The surface that this nanobody covered on YaaI, a putative isochorismatase family protein from Bacillaceae, consisted of two loops and the helices that follow them. One loop offered exposed backbone and led into a helix bearing glutamates; the other presented a proline and a leucine, with a tyrosine close by.

Target sequence: MNSSCDKKNPKPALLMVDLINSFSFKHGCVLAEKTEKMIPNINLLRDLFIKREFPIIYVNDHYKLNNPSADKVLKHCTNPLSYNIIQEIKPKRHELCIFKPNYSGFYQTELDHELKKHEVTHLIILGVAGNRCVLFTANDAFMRDYNLIIPYDAISSITDYDENVAVYMMKDILNAKLILSQEIEAVINELFQN

Starting nanobody: QWQLVESGGGLVQAGGSLRLSCTASGFTVSEDLTGWYRQTAGNEREWVAFIHRDGSTVYADSVKGRFTISRDNAKNTVYLQMNSLKPEDTAVYYCAAIGYDGEPGSWGQGTPVTVSS

Predicted starting complex, target first:
């Protein structure tokens, strides 16, 4: 039950899921092409969050690397498929990167702790794949009472069918607010006025 | 039956230029991400330059501004123009195509490039 006053200041965070990606898997080139096309949408959201000084958190598979770091994962993932994507979206040196062993960004990670440390109430979740790491991260966020905002033009899956199923499940089952990326400033101004 | 045949390697002095060619048979270069790797002795192969299906190009940081990749679809051939060559560019250069699984397919025998100081 929410408090009757709901006095917490709403605070958003941007979760950037698995964008540091080698695309070295079955149909990876298809996903890479779709990801590259949505980069302007991703950067629209990221640039706003930078301007407003809201948290931006990369949540990324560690590819079973020992003692994973942003530099190691970037080196591991950079190849001809991923290069342009990585150049456009790679983390800045002080941005938070959380490395996950599997699917959900919450699974065996410090993500929930970091979100609570920043008093985050709303998660804007974008990245790849929509029907895998994005969906399962969104599910774990829902189970932890985070409010979800899903920019569905900044989420990609290998097929449109899988992508649409994932977006439907997030809206219908996880109560996510679906937006287009260009709507983000209006949504932020409405929800996060203070 | 997929084959890639490299040519154009050789000995060149630092600051010089070479043009490598890669002709494909059994597939169409414009339908894959096609380009070049190189390998120095005792090291893993590293990617150098690739051309995407839509014609856009990507370059490794070590060669950006010095190397230019291009494609002639009528000849089913990919070219690597290497300018301002440095001794550290010395390697065997391999042509490769990256398919649906995001991994390089077959490799040719490579074309050696030696840049003398």
């Amino acid at each position: 039950m929410n408090s009757s006053c709901d006095k917490k200041n709403p605070k958003p965070a941007l979760l950037m899921v698995d964008l540091i990606n080698s695309f070295s898997f079955k149909h990876g080139c298809v996903l890479a092409e779709k990801t590259e096309k949505m980069i302007p949408n991703i950067n629209l959201l990221r640039d706003l969050f930078i301007k407003r000084e809201f948290p931006i958190i990369y949540v990324n598979d560690h590819y079973k690397l020992n003692n994973p770091s942003a530099d190691k994962v970037l080196k591991h993932c950079t190849n001809p498929l991923s290069y342009n994507i990585i150049q456009e979206i790679k983390p800045k040196r002080h941005e938070l990167c959380i490395f996950k062993p599997n699917y959900s960004g919450f699974y065996q990670t410090e993500l929930d702790h970091e979100l609570k440390k920043h008093e985050v109430t709303h998660l804007i979740i974008l990245g790849v794949a929509g029907n895998r790491c994005v969906l399962f991260t969104a599910n774990d966020a829902f189970m932890r009472d985070y409010n979800l905002i899903i920019p569905y033009d900044a989420i990609s899956s290998i097929t449109d069918y899988d992508e649409n199923v994932a977006v439907y499940m997030m809206k219908d089952i996880l109560n996510a607010k679906l937006i287009l990326s260009q709507e983000i400033e209006a949504v932020i101004n409405e929800l996060f006025q203070n | 039956q997929w084959q890639l045949v490299e040519s154009g390697g050789g000995l060149v002095q630092a600051g010089g230029s070479l043009r490598l060619s890669c002709t494909a048979s059994g597939f169409t270069v414009s339908e894959d991400l096609t380009g070049w790797y190189r390998q120095t002795a005792g090291n893993e192969r590293e990617w150098v330059a690739f051309i995407h299906r839509d014609g856009s190009t990507v370059y490794a940081d070590s060669v950006k501004g010095r190397f230019t990749i291009s494609r002639d679809n009528a000849k089913n051939t990919v070219y690597l123009q290497m300018n301002s060559l440095k001794p550290e560019d010395t390697a065997v250069y391999y042509c490769a195509a990256i398919g649906y699984d995001g991994e390089p397919g077959s490799w040719g025998q490579g074309t050696p490039v030696t840049v003398s100081s």

All structures and binding effects described here were computed, not measured. Residues are numbered sequentially along each chain, not by an antibody scheme. Each step made one or two substitutions in the reference, the best nanobody up to that point.

Step 1 made L33M in CDR1, where the leucine lay against target P80 and L81. The predicted verdict on binding was neutral, and leucine was kept. Methionine touched the same pair, so one flexible hydrophobic side chain apparently stood in for another.

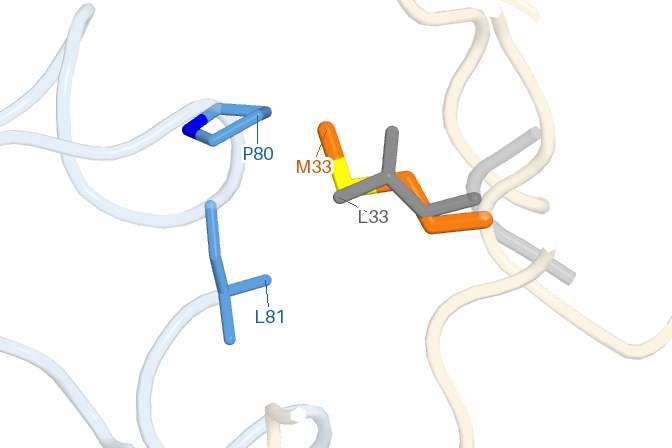
L33M beside target P80 and L81, with the old side chain gray, the new one orange and target residues blue. Only one of the repeated predictions is pictured each time, with dashes for its possible hydrogen bonds; the text follows the consensus of the predictions, so the two can differ.

Step 2 made H52Y+G102S. In CDR2, H52 grazed target P80, while G102 in CDR3 lay lightly against target F23, S24, F25 and L81. The variant was flagged as probably far looser than the reference. It could not be placed reliably on the target; either larger side chain may have caused crowding.

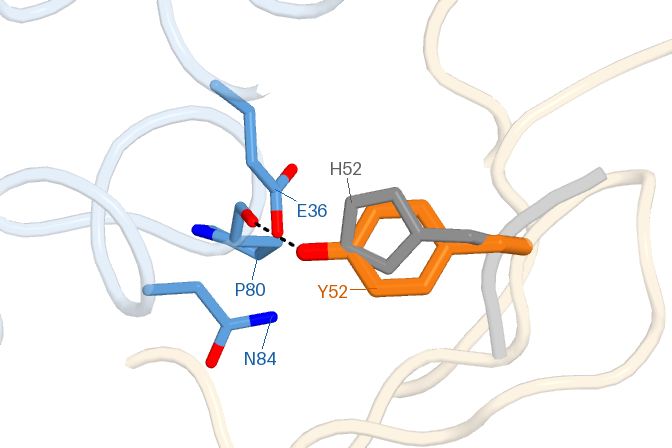
H52Y with target E36, P80 and N84.

Step 3 made F50V in CDR2, whose ring rested on target P80. In the model, this rendered the nanobody far less sticky. No dependable binding geometry emerged. Aromatic faces pair well with proline rings, and valine was probably too short to supply that packing.

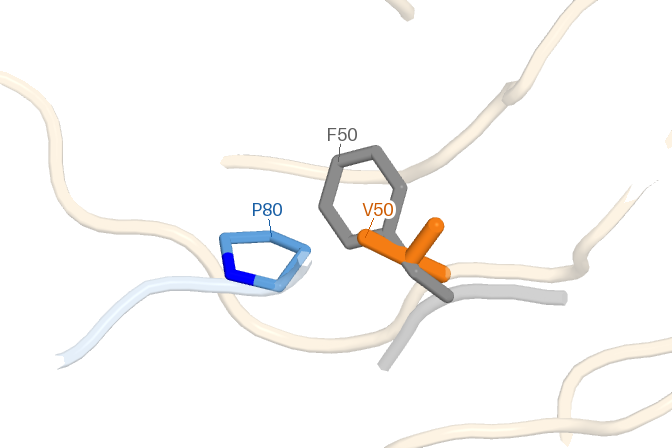
F50V beside target P80.

Step 4 made Y59F+D101I. Y59 in CDR2 brushed target Y83, and D101 in CDR3 shared a backbone hydrogen bond with target F25. Against the reference, this was predicted to be much the weaker binder. Its placement was uncertain, and since isoleucine retains the same backbone groups, the old contacts gave no clear explanation.

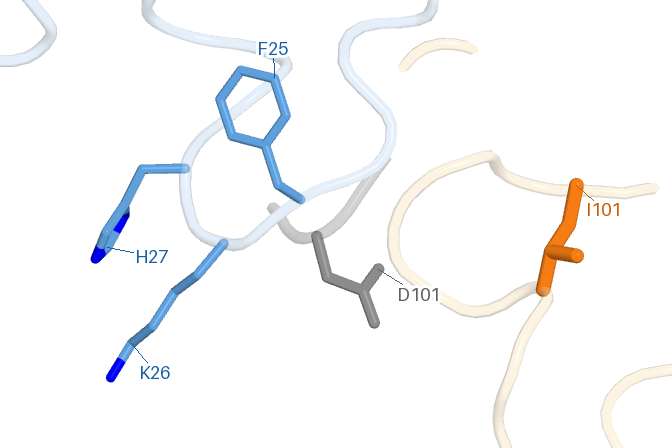
D101I laid onto the earlier design's pose, with target F25, K26 and H27.

Step 5 made R53K in CDR2, where arginine formed a salt bridge with target E33. Checked by computation, it looked like a wash, and arginine stayed. Lysine preserved the bridge, suggesting that either positive group served. Binder I98 lost its packing against target P80 without evident cost.

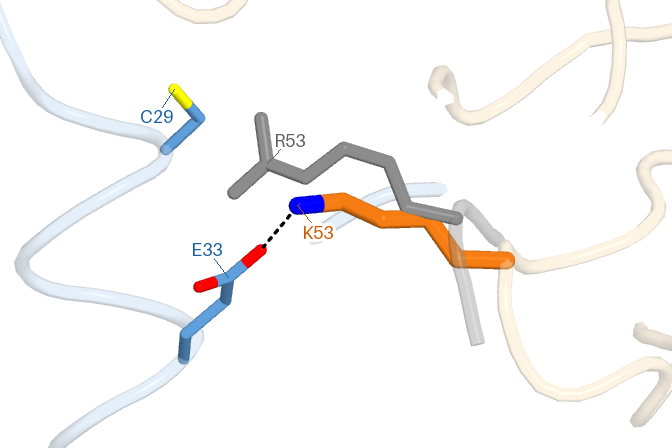
R53K with target C29 and E33.

Step 6 made L33Y, replacing the leucine that met target P80 and L81. In a word, the prediction was better, and this became the reference. Tyrosine packed against target C29, E33 and L81 and hydrogen-bonded to E33, probably benefiting from a reach that spanned loop and helix. Elsewhere, binder H52 gained a hydrogen bond to the backbone of target P80, while binder E103 lost one to target S24.

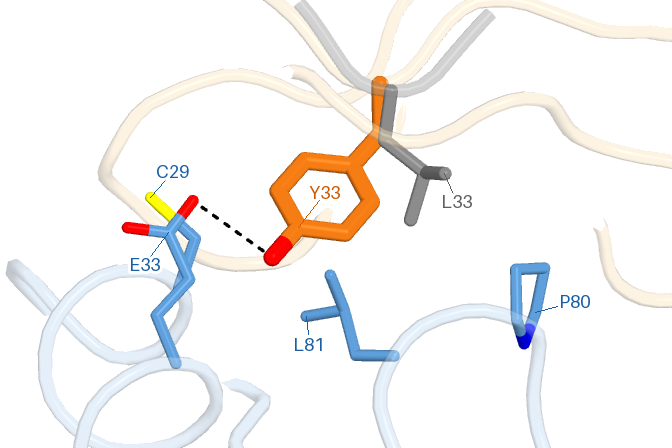
L33Y with target C29, E33, P80 and L81.

Step 7 made I98S in CDR3, where isoleucine touched target P80. The computed verdict was strongly unfavorable, and no trustworthy complex was obtained. Because that contact had been dispensable in step 5, the hydrophobic bulk of isoleucine may have mattered more broadly, perhaps by supporting CDR3.

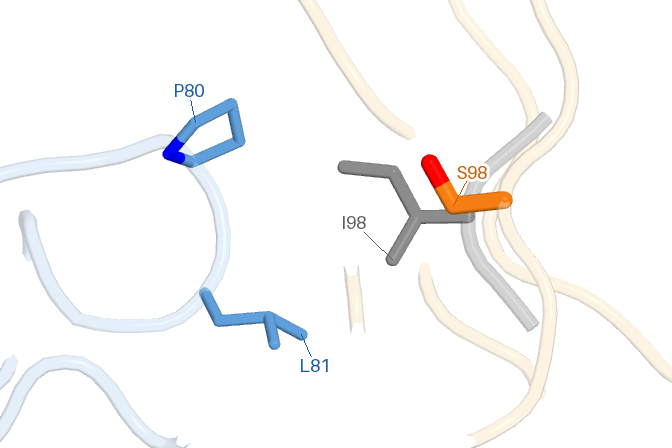
I98S beside target P80 and L81.

Step 8 made Y33W+G102F. The tyrosine had engaged target C29, E33 and L81, and the glycine had skimmed target F23 to F25 and L81. Binding was predicted to be far looser than in the reference. The variant found no reliable orientation; both substitutions added bulk, and this step could not separate their effects.

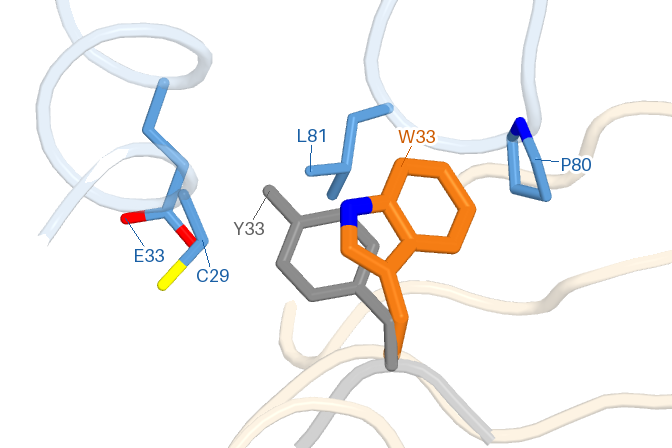
Y33W laid onto the earlier design's pose, with target C29, E33, P80 and L81.

Step 9 made F50T, replacing the ring that lay on target P80. This left the modelled nanobody much less sticky, with no well-defined placement. Threonine resembles valine in size but is polar, so their shared result pointed to the missing ring as the likely cause.

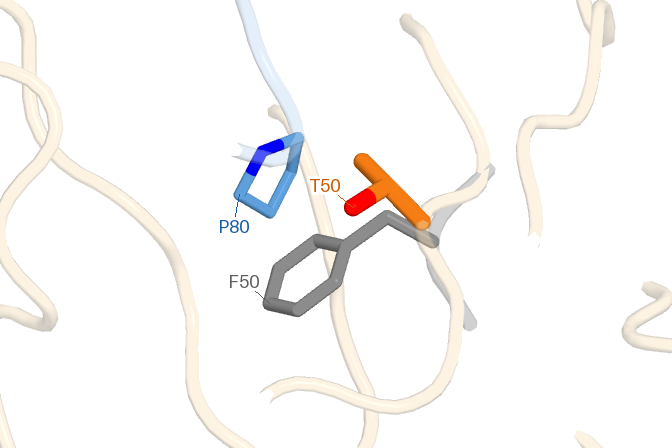
F50T laid onto the earlier design's pose, beside target P80.

Step 10 made D32H+D54S, in CDR1 and CDR2, where neither aspartate had a steady target contact. Compared with the reference, the variant was predicted to be the stronger binder, and both substitutions were carried forward. Neither new residue made a lasting contact. Binder E103 regained its hydrogen bond to target S24, but binder Y33 and Y100 lost theirs to target E33 and G28, respectively, and binder I98 left target P80. These contacts did not explain the gain; removing two negative charges may have eased repulsion from the target's glutamates.

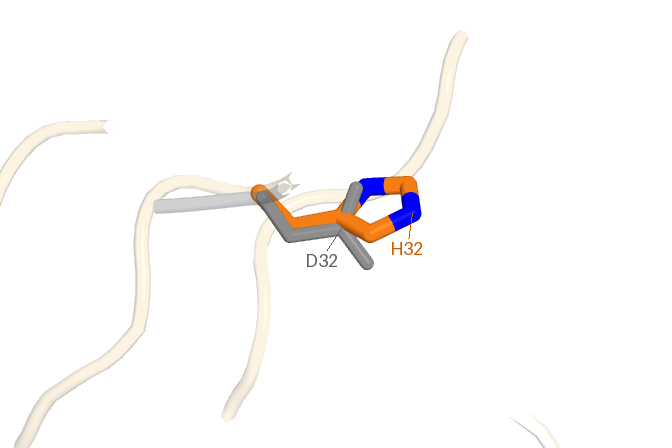
D32H, with no target residue near enough to be drawn.

Step 11 made R53Y, at the arginine paired with target E33. In silico, it looked like a large downgrade. Tyrosine hydrogen-bonded to E33 and lay against it, but these neutral contacts apparently could not replace a salt bridge.

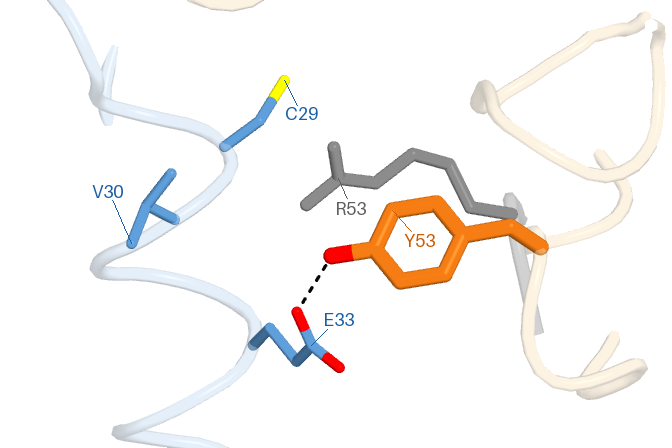
R53Y with target C29, V30 and E33.

Step 12 made Y100D in CDR3, where tyrosine held target H27 through a backbone-to-backbone hydrogen bond. The one-word summary of predicted binding was better, and the variant became the reference. Aspartate kept that bond, restored the backbone bond to target G28, packed against H27 and made further hydrogen bonds to its backbone and side chain. A short carboxylate probably suited these closely spaced polar groups better than a large ring did.

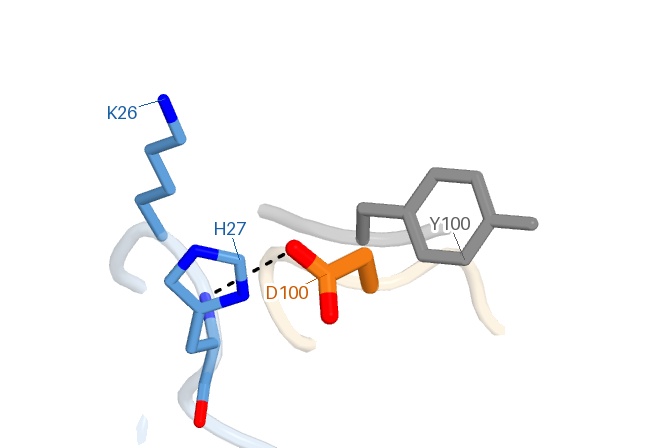
Y100D with target K26 and H27.

Step 13 made R53Y in the new reference, where arginine still bridged to target E33. The modelled verdict was unfavorable. Tyrosine offered only a hydrogen bond to E33, and binder H52 lost its bond to the backbone of target P80. Both backgrounds thus suggested a preference for positive charge here.

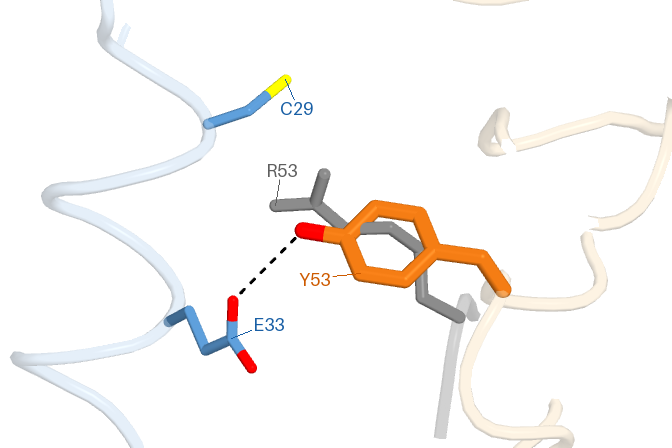
R53Y with target C29 and E33.

Step 14 made Y33F+D100Y. Y33 had rested against target C29, E33 and L81, and D100 had bonded to target H27 and G28. The pair was flagged as probably much looser than the reference. Phenylalanine retained only L81, and Y100 only the two backbone-to-backbone bonds. Binder H52 lost its bond to target P80, while binder V58 gained contact with target N84. Reversing step 12 probably contributed, but the cost of removing the Y33 hydroxyl was not isolated.

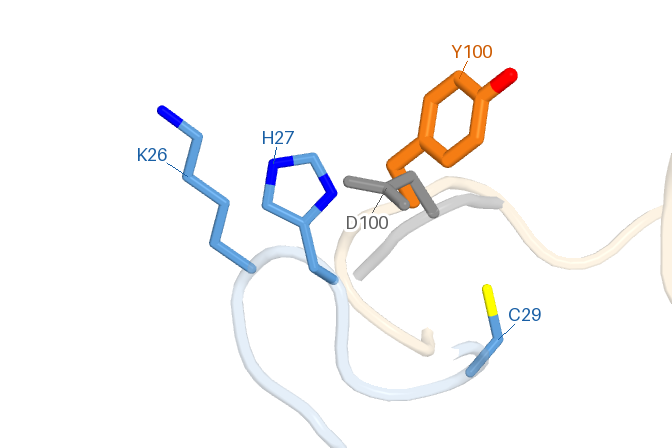
D100Y with target K26, H27 and C29.

Step 15 made G102F, at the glycine lying lightly against target F23, S24, F25, C29 and L81. By computation, this made the nanobody far less sticky. The ring packed against target S24, N79, P80 and L81, but binder D100 lost a hydrogen bond to the backbone of target H27, and binder D101 lost its backbone bond to target F25. The bulk probably pried CDR3 away from that loop. Such crowding could also account for steps 2 and 8, leaving H52Y and Y33W unresolved.

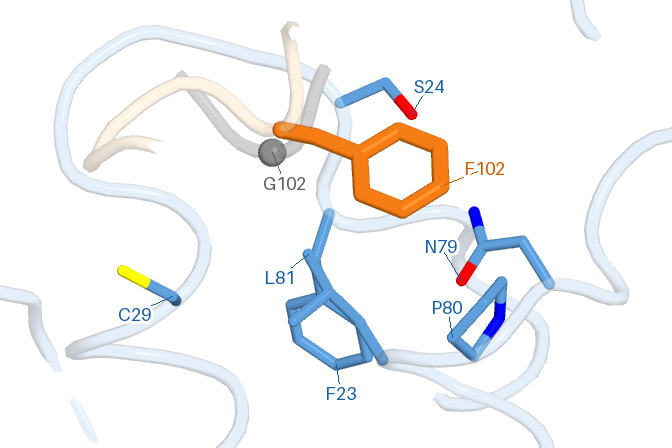
G102F with target F23, S24, C29, N79, P80 and L81.

Step 16 made V58Y in CDR2, where valine sat against target P80 and Y83. Beside the reference, this was expected to be by far the weaker binder. Tyrosine instead hydrogen-bonded to target E36 and touched target N84, and binder K64 lost its bond to target Y83. The ring seemed too large for the space that valine had filled.

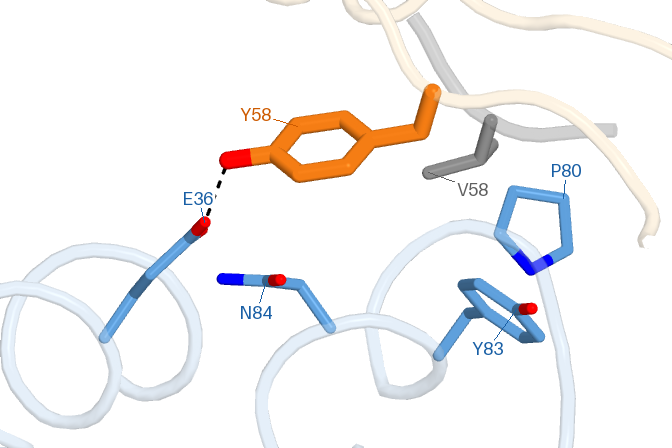
V58Y with target E36, P80, Y83 and N84.

Step 17 made Y59F, at the tyrosine that brushed target Y83. The computational check suggested a wash, and the reference stood. Phenylalanine made the same glancing contact, so the hydroxyl seemed dispensable. This made D101I the likelier cause of the loss in step 4, although the backgrounds differed.

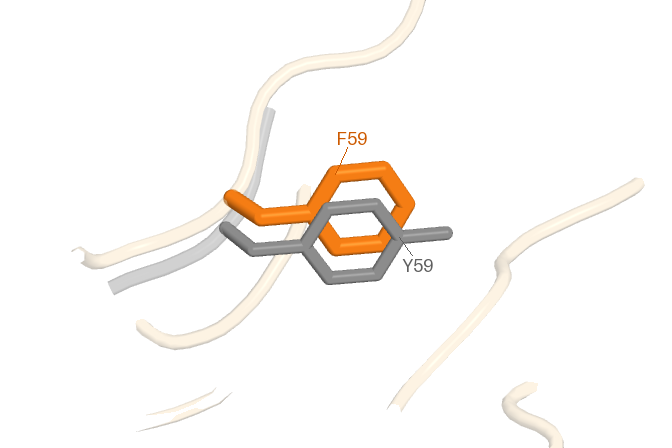
Y59F, with no target residue near enough to be drawn.

The best design carried D32H+L33Y+D54S+Y100D. It was predicted to bind far better than the starting nanobody, with moderate confidence in the modelled interface.

Final nanobody: QWQLVESGGGLVQAGGSLRLSCTASGFTVSEHYTGWYRQTAGNEREWVAFIHRSGSTVYADSVKGRFTISRDNAKNTVYLQMNSLKPEDTAVYYCAAIGDDGEPGSWGQGTPVTVSS

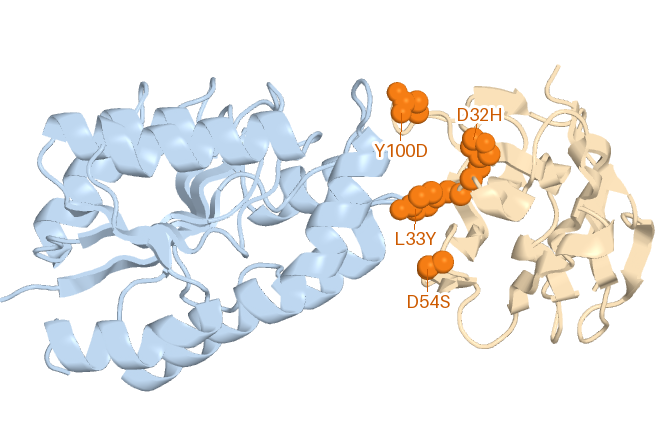
The final complex, with the target pale blue, the binder pale orange and side chains that differ from the start as orange spheres.

The predictions favored a binder that surrounded target P80 and L81 with well-fitted hydrophobic side chains: an aromatic ring at binder position 50, a compact valine at 58 and isoleucine at 98, which finally rested on L81. Tyrosine at 33 linked this patch to target C29 and E33. Binder H52 bonded to the backbone of P80, while the untested framework residues W47, D61 and K64 completed the contacts around target Y83.

On the polar side, the predictions favored arginine or lysine at binder position 53, opposite target E33, and aspartate at 100, against target H27. Binder D101 and G102 were best left in place, probably to keep the CDR3 backbone close to the target loop, and the aspartates at 32 and 54 were better replaced, at least as a pair. The substitutions to avoid were small side chains at 50 or 98, a neutral ring at 53, and bulky rings at 58 or 102, where new contacts came at the expense of existing ones.